Substitutions in a nanobody directed against a Prevotella periplasmic heavy metal sensor

The target was a periplasmic heavy metal sensor from Prevotella.

Target sequence: MGLLISLQVWAEDPKGAKPKFDPLKFQAALERFITLEAELTTDEAARFFPVYREMMKRQRAYFEQVRRYRHTDTSDDKACREAIIKSDLIDIQLKKIQQSYHQKFLKILPAGKVLRILKAEERFHRRAFRRAFDKK

Starting nanobody (the binder), numbered sequentially: EVKLVESGGGLVQPGGSLRLSCAASGSASSFYVAGWYRQTPGKQRDLVADILDGSLKIYGDSVKGRFTISRDNTKNTVYLQMNSLKPEDTAVYYCYGQESVGSEYWGQGTQVTVSS

Predicted structure:
């Protein structure tokens, strides 16, 4: 479970998708995939996705900061040390945000449905990563 | 019992400034994360700023360059300096605190209104 959480964080902003990356289209595709794969009813989707989008929006600022650290000049040891340490702090907070929102999901949907949603999310990110890799 | 109390909200003209304060009582002197969130009616809470481990600052896109979060551990207080305020900054602003072991706390909110 912990290993797949890291893949979710990575796939929020597919690295190789700039400038072709469209965050709105990616988010829409993700939500559509989750709806189909977890078999969400209209009511379930209406209750779930506003909370899910809240989580994603809160995490986006953290992802953007990690992305900035990835552009650190690797010949600058001091800047690299900071980037490593601060990226770890961000990763920890991203997991805590995720944990907090998983508790909110459990309050609005049965646990079995929530787990199916999480599995669908993981499959989406793996599929998106595989497609990016296959493009050569 | 941890309590977070916001202050410094109010009415201000576009282009103006406000400084929000959040005092924490009943907790250890440092949260792992402290922050500010805002909410308008009918919308979900948006991240304005978080400060992690007392030093790493994370800002929402719409406030970067205009707002500054800071923390005074000696007073167990978190501040939000808001400059160049715009009508779209109008919201209830909530103080947020997270302990290292996962407990989250929210203030009751303070209204900020940016209007001519």
């Amino acid at each position: 479970m912990g290993l797949l959480i890291s893949l979710q964080v990575w796939a929020e902003d597919p690295k190789g998708a700039k400038p072709k990356f469209d965050p709105l289209k990616f988010q829409a595709a993700l939500e559509r995939f989750i709806t189909l794969e977890a078999e969400l009813t209209t009511d379930e989707a209406a209750r779930f996705f506003p909370v899910y989008r809240e989580m994603m929006k809160r995490q986006r600022a953290y992802f953007e900061q990690v992305r900035r650290y990835r552009h650190t000049d690797t010949s600058d040891d001091k800047a690299c040390r900071e980037a490593i340490i601060k990226s770890d702090l961000i990763d920890i907070q991203l997991k805590k945000i995720q944990q907090s929102y998983h508790q909110k999901f459990l309050k609005i949907l049965p646990a079995g449905k929530v787990l199916r949603i999480l599995k669908a999310e993981e499959r989406f990110h793996r599929r998106a990563f595989r497609r990016a890799f296959d493009k050569k | 019992e941890v309590k977070l109390v916001e202050s410094g909200g109010g009415l201000v003209q576009p282009g103006g400034s406000l400084r929000l304060s959040c005092a924490a009582s009943g907790s250890a002197s440092s949260f792992y994360v402290a922050g500010w969130y805002r909410q308008t009616p009918g919308k979900q809470r948006d991240l304005v700023a978080d400060i992690l481990d007392g030093s790493l600052k994370i800002y929402g896109d719409s406030v970067k360059g205009r707002f500054t979060i800071s923390r005074d551990n000696t007073k167990n207080t978190v501040y939000l300096q808001m400059n160049s305020l715009k009508p779209e900054d109008t919201a209830v602003y909530y103080c947020y605190g997270q302990e290292s072991v996962g407990s989250e706390y929210w203030g009751q909110g303070t209204q900020v209104t940016v209007s001519s």

All structures and binding effects were computed, and none was measured experimentally.

Trial 1 made Y32S, V101P and G102Q in the starting binder. Of the three old residues, only Y32 had a steady contact, with target I92. Predicted binding rose. P101 lay against target K96 and Q99, which S32 and Q102 respectively grazed. Elsewhere, the binder gained salt bridges to target E54 and K104 and a hydrogen bond to Q93, but lost a backbone hydrogen bond to K96. Proline may have stiffened the CDR3 loop, although its effect was not isolated. This variant became the template, the best design so far, on which trials were built until one surpassed it.

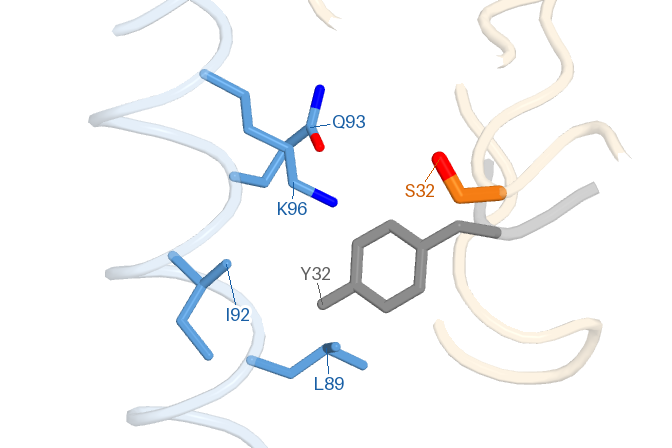
Y32S near target I92 and K96, with the old side chain gray, the new one orange and target residues blue. Throughout, dashed lines are the polar contacts of just the one model drawn; the text goes by what most predictions agree on, which may be fewer bonds.

In trial 2, G54R, E99K and Q102N modified two positions without steady contacts and one that grazed target Q99. Predicted affinity held about steady, and the template was kept. N102 brushed target Q103, while neither new positive charge found a partner, which may explain the lack of effect.

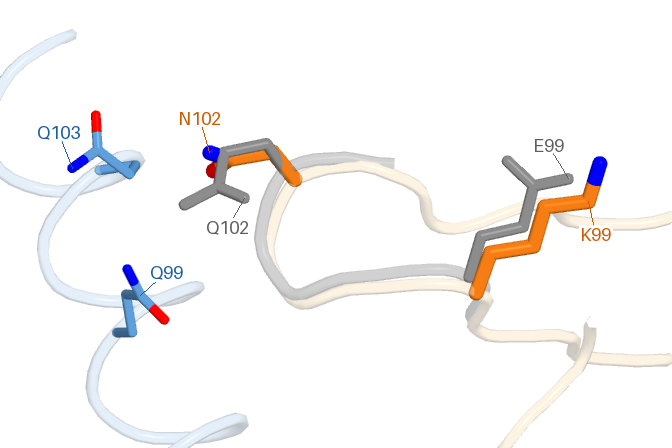
Q102N and E99K with target Q99 and Q103.

Trial 3 combined S32E, Y96F and E104K. Binder S32 had grazed target K96, Y96 had hydrogen-bonded to target R58, and E104 had formed salt bridges with target R58 and K104. With these substitutions, affinity was expected to stay about level, and none was adopted. The bonds to target R58 and K104 from these positions disappeared, but a new salt bridge from E32 to target K96 perhaps compensated.

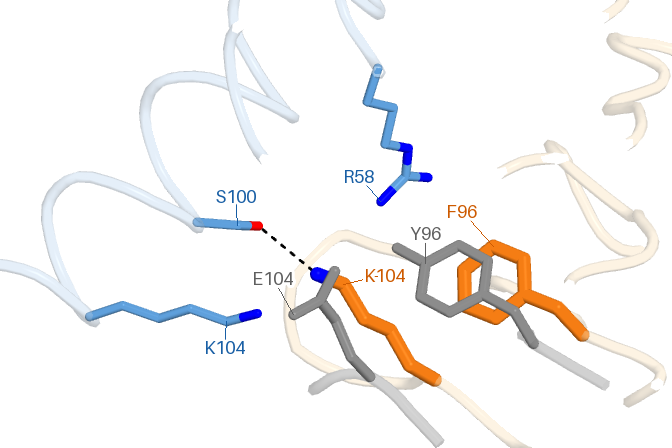
E104K and Y96F with target R58, S100 and K104.

Trial 4 introduced S32D, V33Q and D50Q. Binder S32 and V33 had made only light contacts, whereas D50 had rested against target Y62 and hydrogen-bonded to it. Predicted binding dropped sharply, and no reliable complex was obtained. Two longer glutamines may have crowded the surface around that tyrosine.

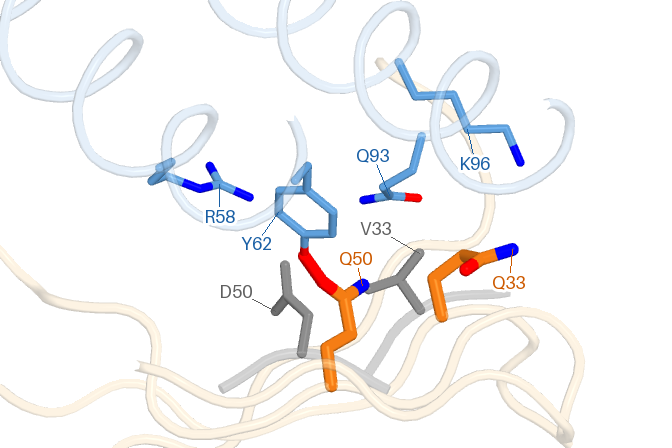
D50Q and V33Q with target R58, Y62 and Q93.

Through S32Y, D50N and Y59H, trial 5 altered the same partner of target Y62, along with residues skimming target K96 and A61. Computed affinity fell steeply, leaving the binding mode uncertain. Since the starting binder had accommodated Y32, loss of the D50 charge or the change at position 59 seemed the likelier cause.

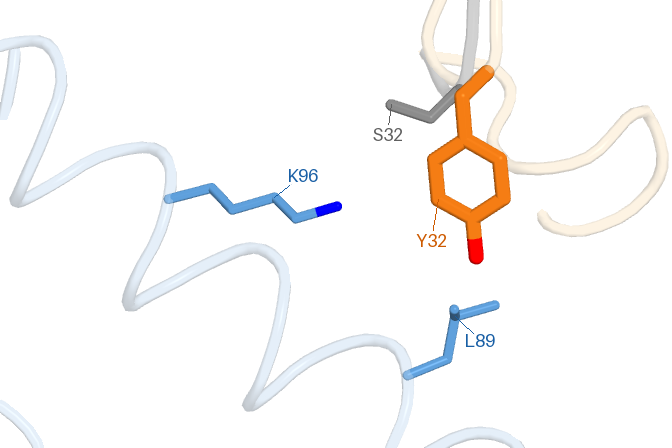
S32Y, overlaid on the template pose, with target L89 and K96.

Trial 6 carried S32L, S55Y and Y96F. Binder S55 and Y96 had hydrogen-bonded to target K86 and R58, respectively, and S32 had grazed target K96. This binder was predicted to bind far more weakly and could not be placed with confidence. Y96F had been tolerated in trial 3, so bulk at position 55 or 32 was more suspect.

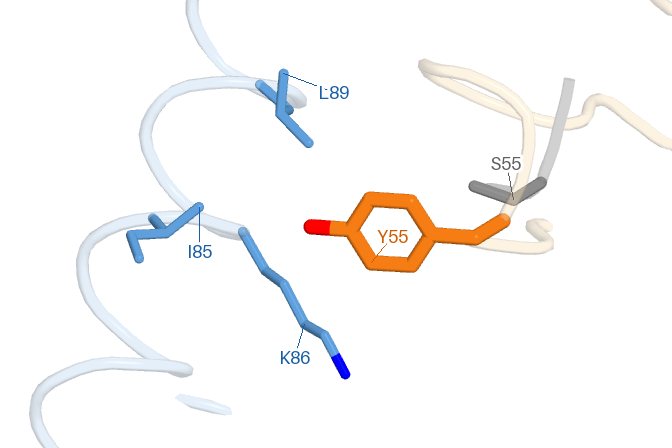
S55Y with target I85, K86 and L89.

Trial 7 made L52T, D53N and L56D. Binder L52 had leaned on target Y62 and Q93, D53 had skimmed target L89, and L56 had nestled among target Y69, K86, L89 and I90. Modelled binding dropped greatly, with no dependable pose. Burying a carboxylate in this largely nonpolar patch could have been costly.

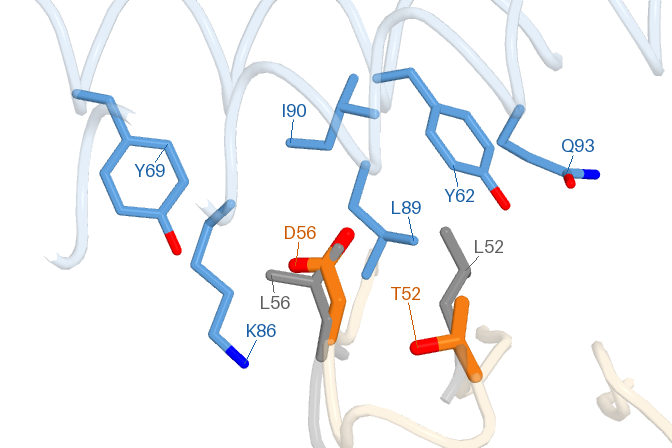
L56D and L52T, overlaid on the template pose, with target Y62, L89 and I90.

In trial 8, D53P and G54Y replaced a residue skimming target L89 and a glycine without steady contacts. Predicted affinity rose, and both substitutions entered the template. P53 remained peripheral, while Y54 lay against target I85 and L89. The added hydrophobic contact, perhaps helped by a stiffer loop, apparently outweighed the loss of salt bridges to target E54 and K104.

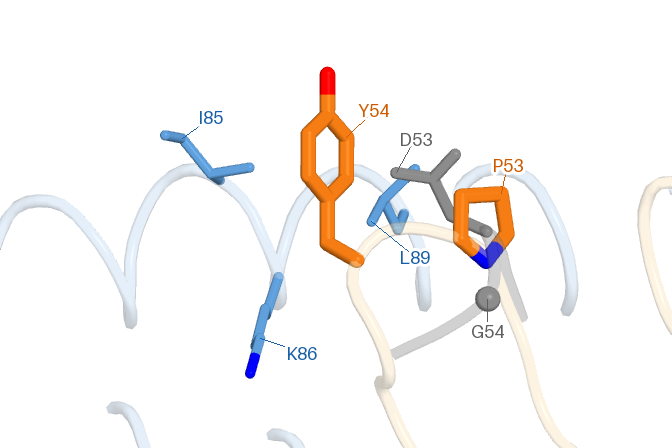
G54Y and D53P with target I85, K86 and L89, the earlier binder overlaid on the variant's pose.

Trial 9 combined Y54F, Q98Y and P101M. Binder Y54 had covered target I85 and L89, Q98 had hydrogen-bonded to target Q93, and P101 had met target K96 and Q99. The variant was expected to have much lower affinity, and its placement was unresolved. Because phenylalanine preserved the ring at position 54, the larger CDR3 side chains were more plausible causes.

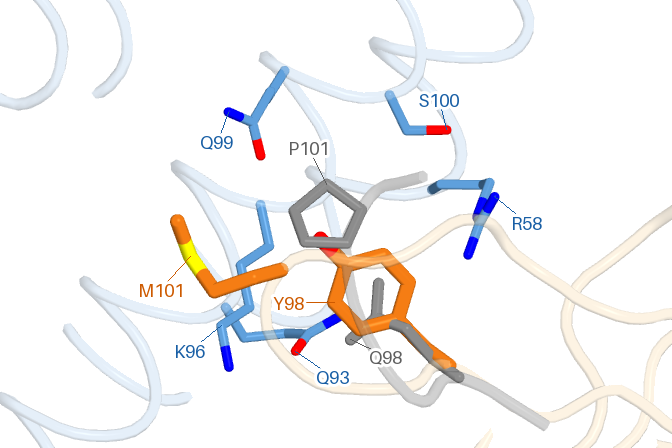
Q98Y and P101M with target Q93, K96 and Q99.

Trial 10 applied L56A and E104G to the leucine beside target L89 and I90 and the glutamate bonded to target R58 and S100. Predicted binding dropped sharply, and no credible pose emerged. Truncation presumably sacrificed both nonpolar contact and charge pairing.

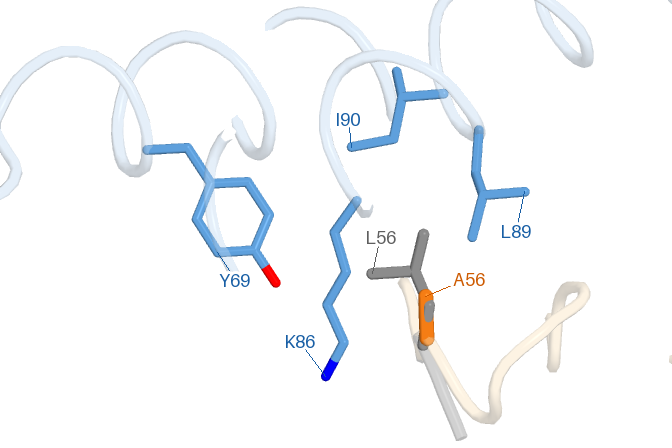
L56A, overlaid on the template pose, with target Y69, K86, L89 and I90.

With L56V and I58R, trial 11 modified that leucine and an isoleucine seated against target A61, Y62, Q65 and I90. Computed affinity fell far below the template's. The complex was unresolved, but a long, charged arginine probably suited the isoleucine's site poorly.

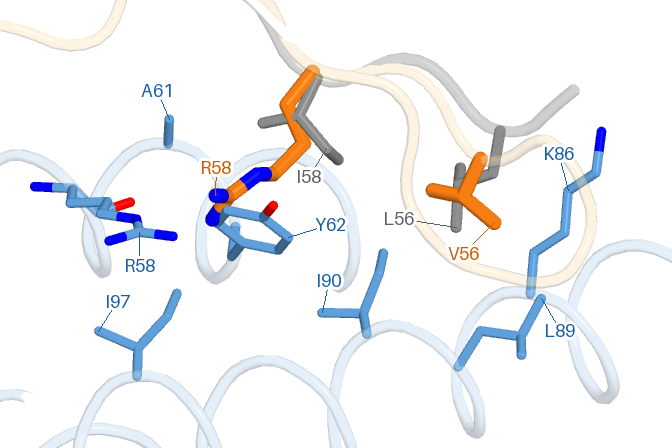
I58R and L56V, overlaid on the template pose, with target A61, Y62 and I90.

Trial 12 introduced Y54G, Q98R and Q102S where the binder had covered target I85 and L89, bonded to Q93 and grazed Q99. A large loss of affinity was predicted, without a trustworthy pose. Removing the ring may have contributed, as may placing arginine near the positively charged target R58 and K96.

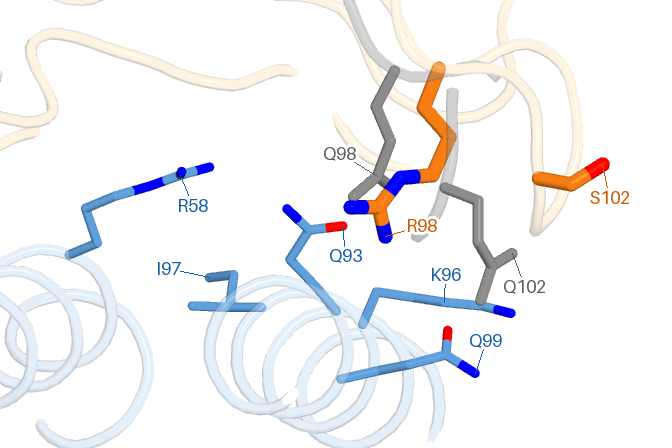
Q98R and Q102S with target R58, Q93, K96 and Q99.

Trial 13 made A34I, Q98K and E99P, among which only Q98 had a steady partner, target Q93. Modelled binding dropped steeply, and the pose was uncertain. The repeated losses on replacing Q98 suggested a preference for its neutral amide, although I34 or P99 could have distorted the binder itself.

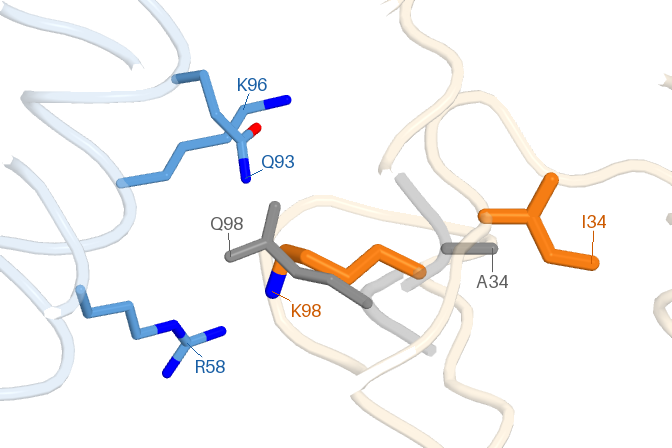
Q98K and A34I with target R58, Q93 and K96.

In trial 14, L56A and Y96Q changed the leucine against target L89 and I90 and the tyrosine bonded to target R58. Predicted affinity fell greatly, with no reliable placement. Two separate parts of the interface were probably weakened at once.

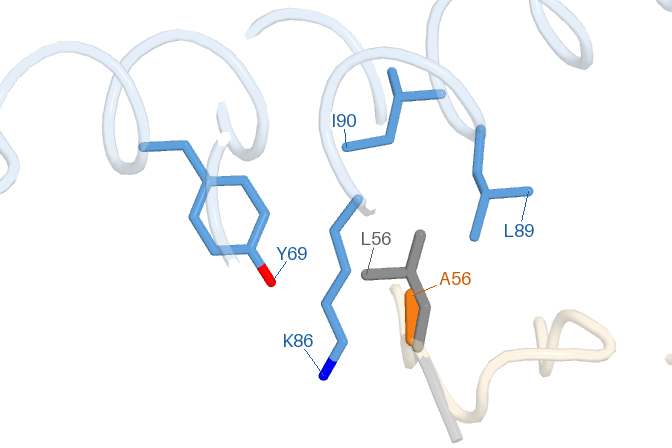
L56A, superimposed on the template pose, near target K86, L89 and I90.

Trial 15 carried D50I, L56Q and Q102N, at positions touching target Y62, the patch around L89 and, lightly, Q99. The binder was expected to bind far less well, and its pose was unresolved. Q102N had been tolerated in trial 2, which pointed toward positions 50 and 56.

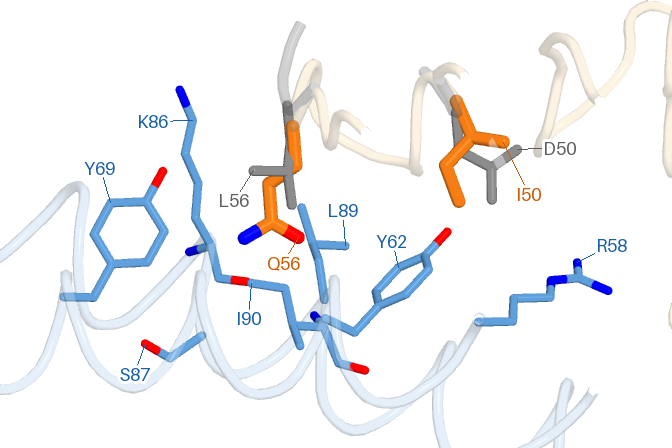
L56Q and D50I, overlaid on the template pose, with target Y62, L89 and I90.

Trial 16 combined Y54K, Q102T and E104Q. Binder Y54 had covered target I85 and L89, Q102 had grazed target Q99, and E104 had bonded to target R58 and S100. Predicted binding dropped. K54 kept the tyrosine's partners and T102 had none, while Q104 retained the hydrogen bond to target S100 but lost the salt bridge. Either that loss or the missing ring could have been responsible, though trial 3 had absorbed loss of the bridge.

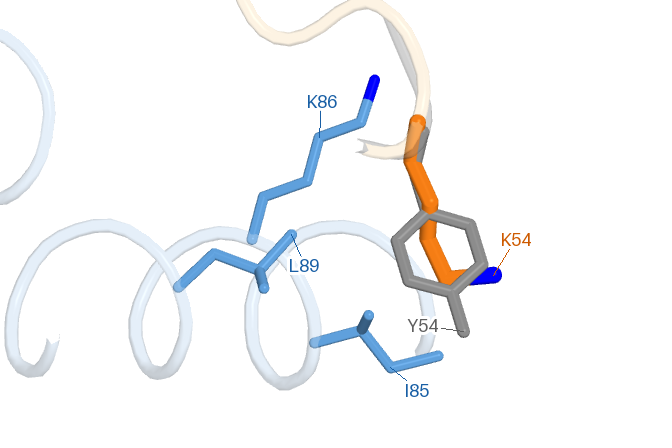
Y54K with target I85, K86 and L89.

Through L56R and P101R, trial 17 altered the residues lying against target K86, L89 and I90 and against target K96 and Q99. Computed affinity fell sharply, and no dependable complex resulted. Each arginine may have brought excess bulk and like charge near a target lysine.

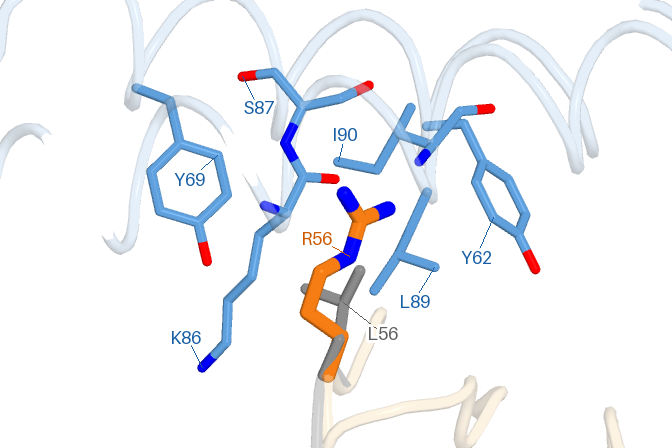
L56R, overlaid on the template pose, with target K86, L89 and I90.

Trial 18 made L56T, K57T and S103N. Only L56 had held steady contacts, with target Y69, K86, L89 and I90. Affinity was predicted to rise, and all three substitutions were kept. T56 retained target K86 and I90, T57 brushed target Q65, and N103 had no steady partner. Binder V33, L52 and Y54 gained contacts with target Q93, I90 and K86, respectively. The compact threonine may have let its neighbours settle closer. Every earlier replacement of L56, including the similarly shaped valine, had accompanied changes to other contacting residues, so those losses had not shown leucine to be essential.

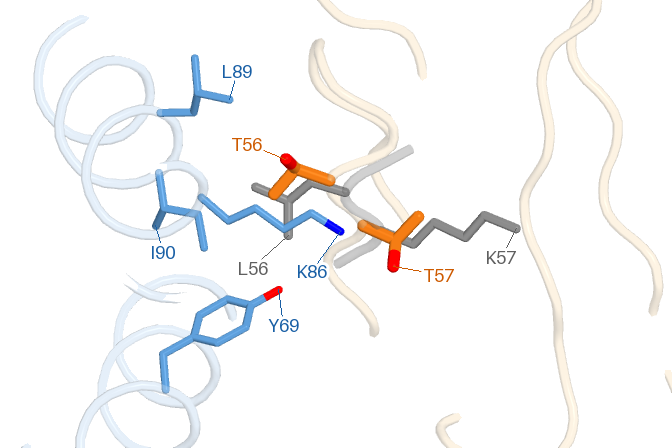
L56T and K57T with target Y69, K86, L89 and I90.

The trial 18 variant was the best overall, with far better predicted binding than the starting nanobody and a moderately confident interface.

Final sequence: EVKLVESGGGLVQPGGSLRLSCAASGSASSFSVAGWYRQTPGKQRDLVADILPYSTTIYGDSVKGRFTISRDNTKNTVYLQMNSLKPEDTAVYYCYGQESPQNEYWGQGTQVTVSS

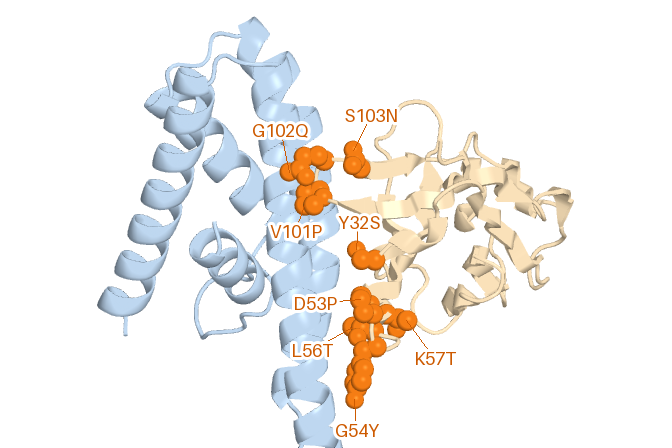
The final complex, with the target pale blue, the binder pale orange and side chains differing from the start as orange spheres.

Overall, the predictions favored nonpolar cover over target Y62, I85, L89 and I90, supplied by binder L52, I58 and an aromatic Y54, with threonine or leucine at position 56 and a separate proline contact from P101 to target K96 and Q99. They also favored matched polar partners: binder D50 for target Y62, Q98 for target Q93, Y37, Y96 and an acidic E104 for target R58, and R45 and D46 for target E54 and K57. They disfavored variants that replaced binder D50 or Q98, put charge at positions 56 or 58, or added bulk at 55 or 101. Because substitutions were always tested together, each preference remained an inference.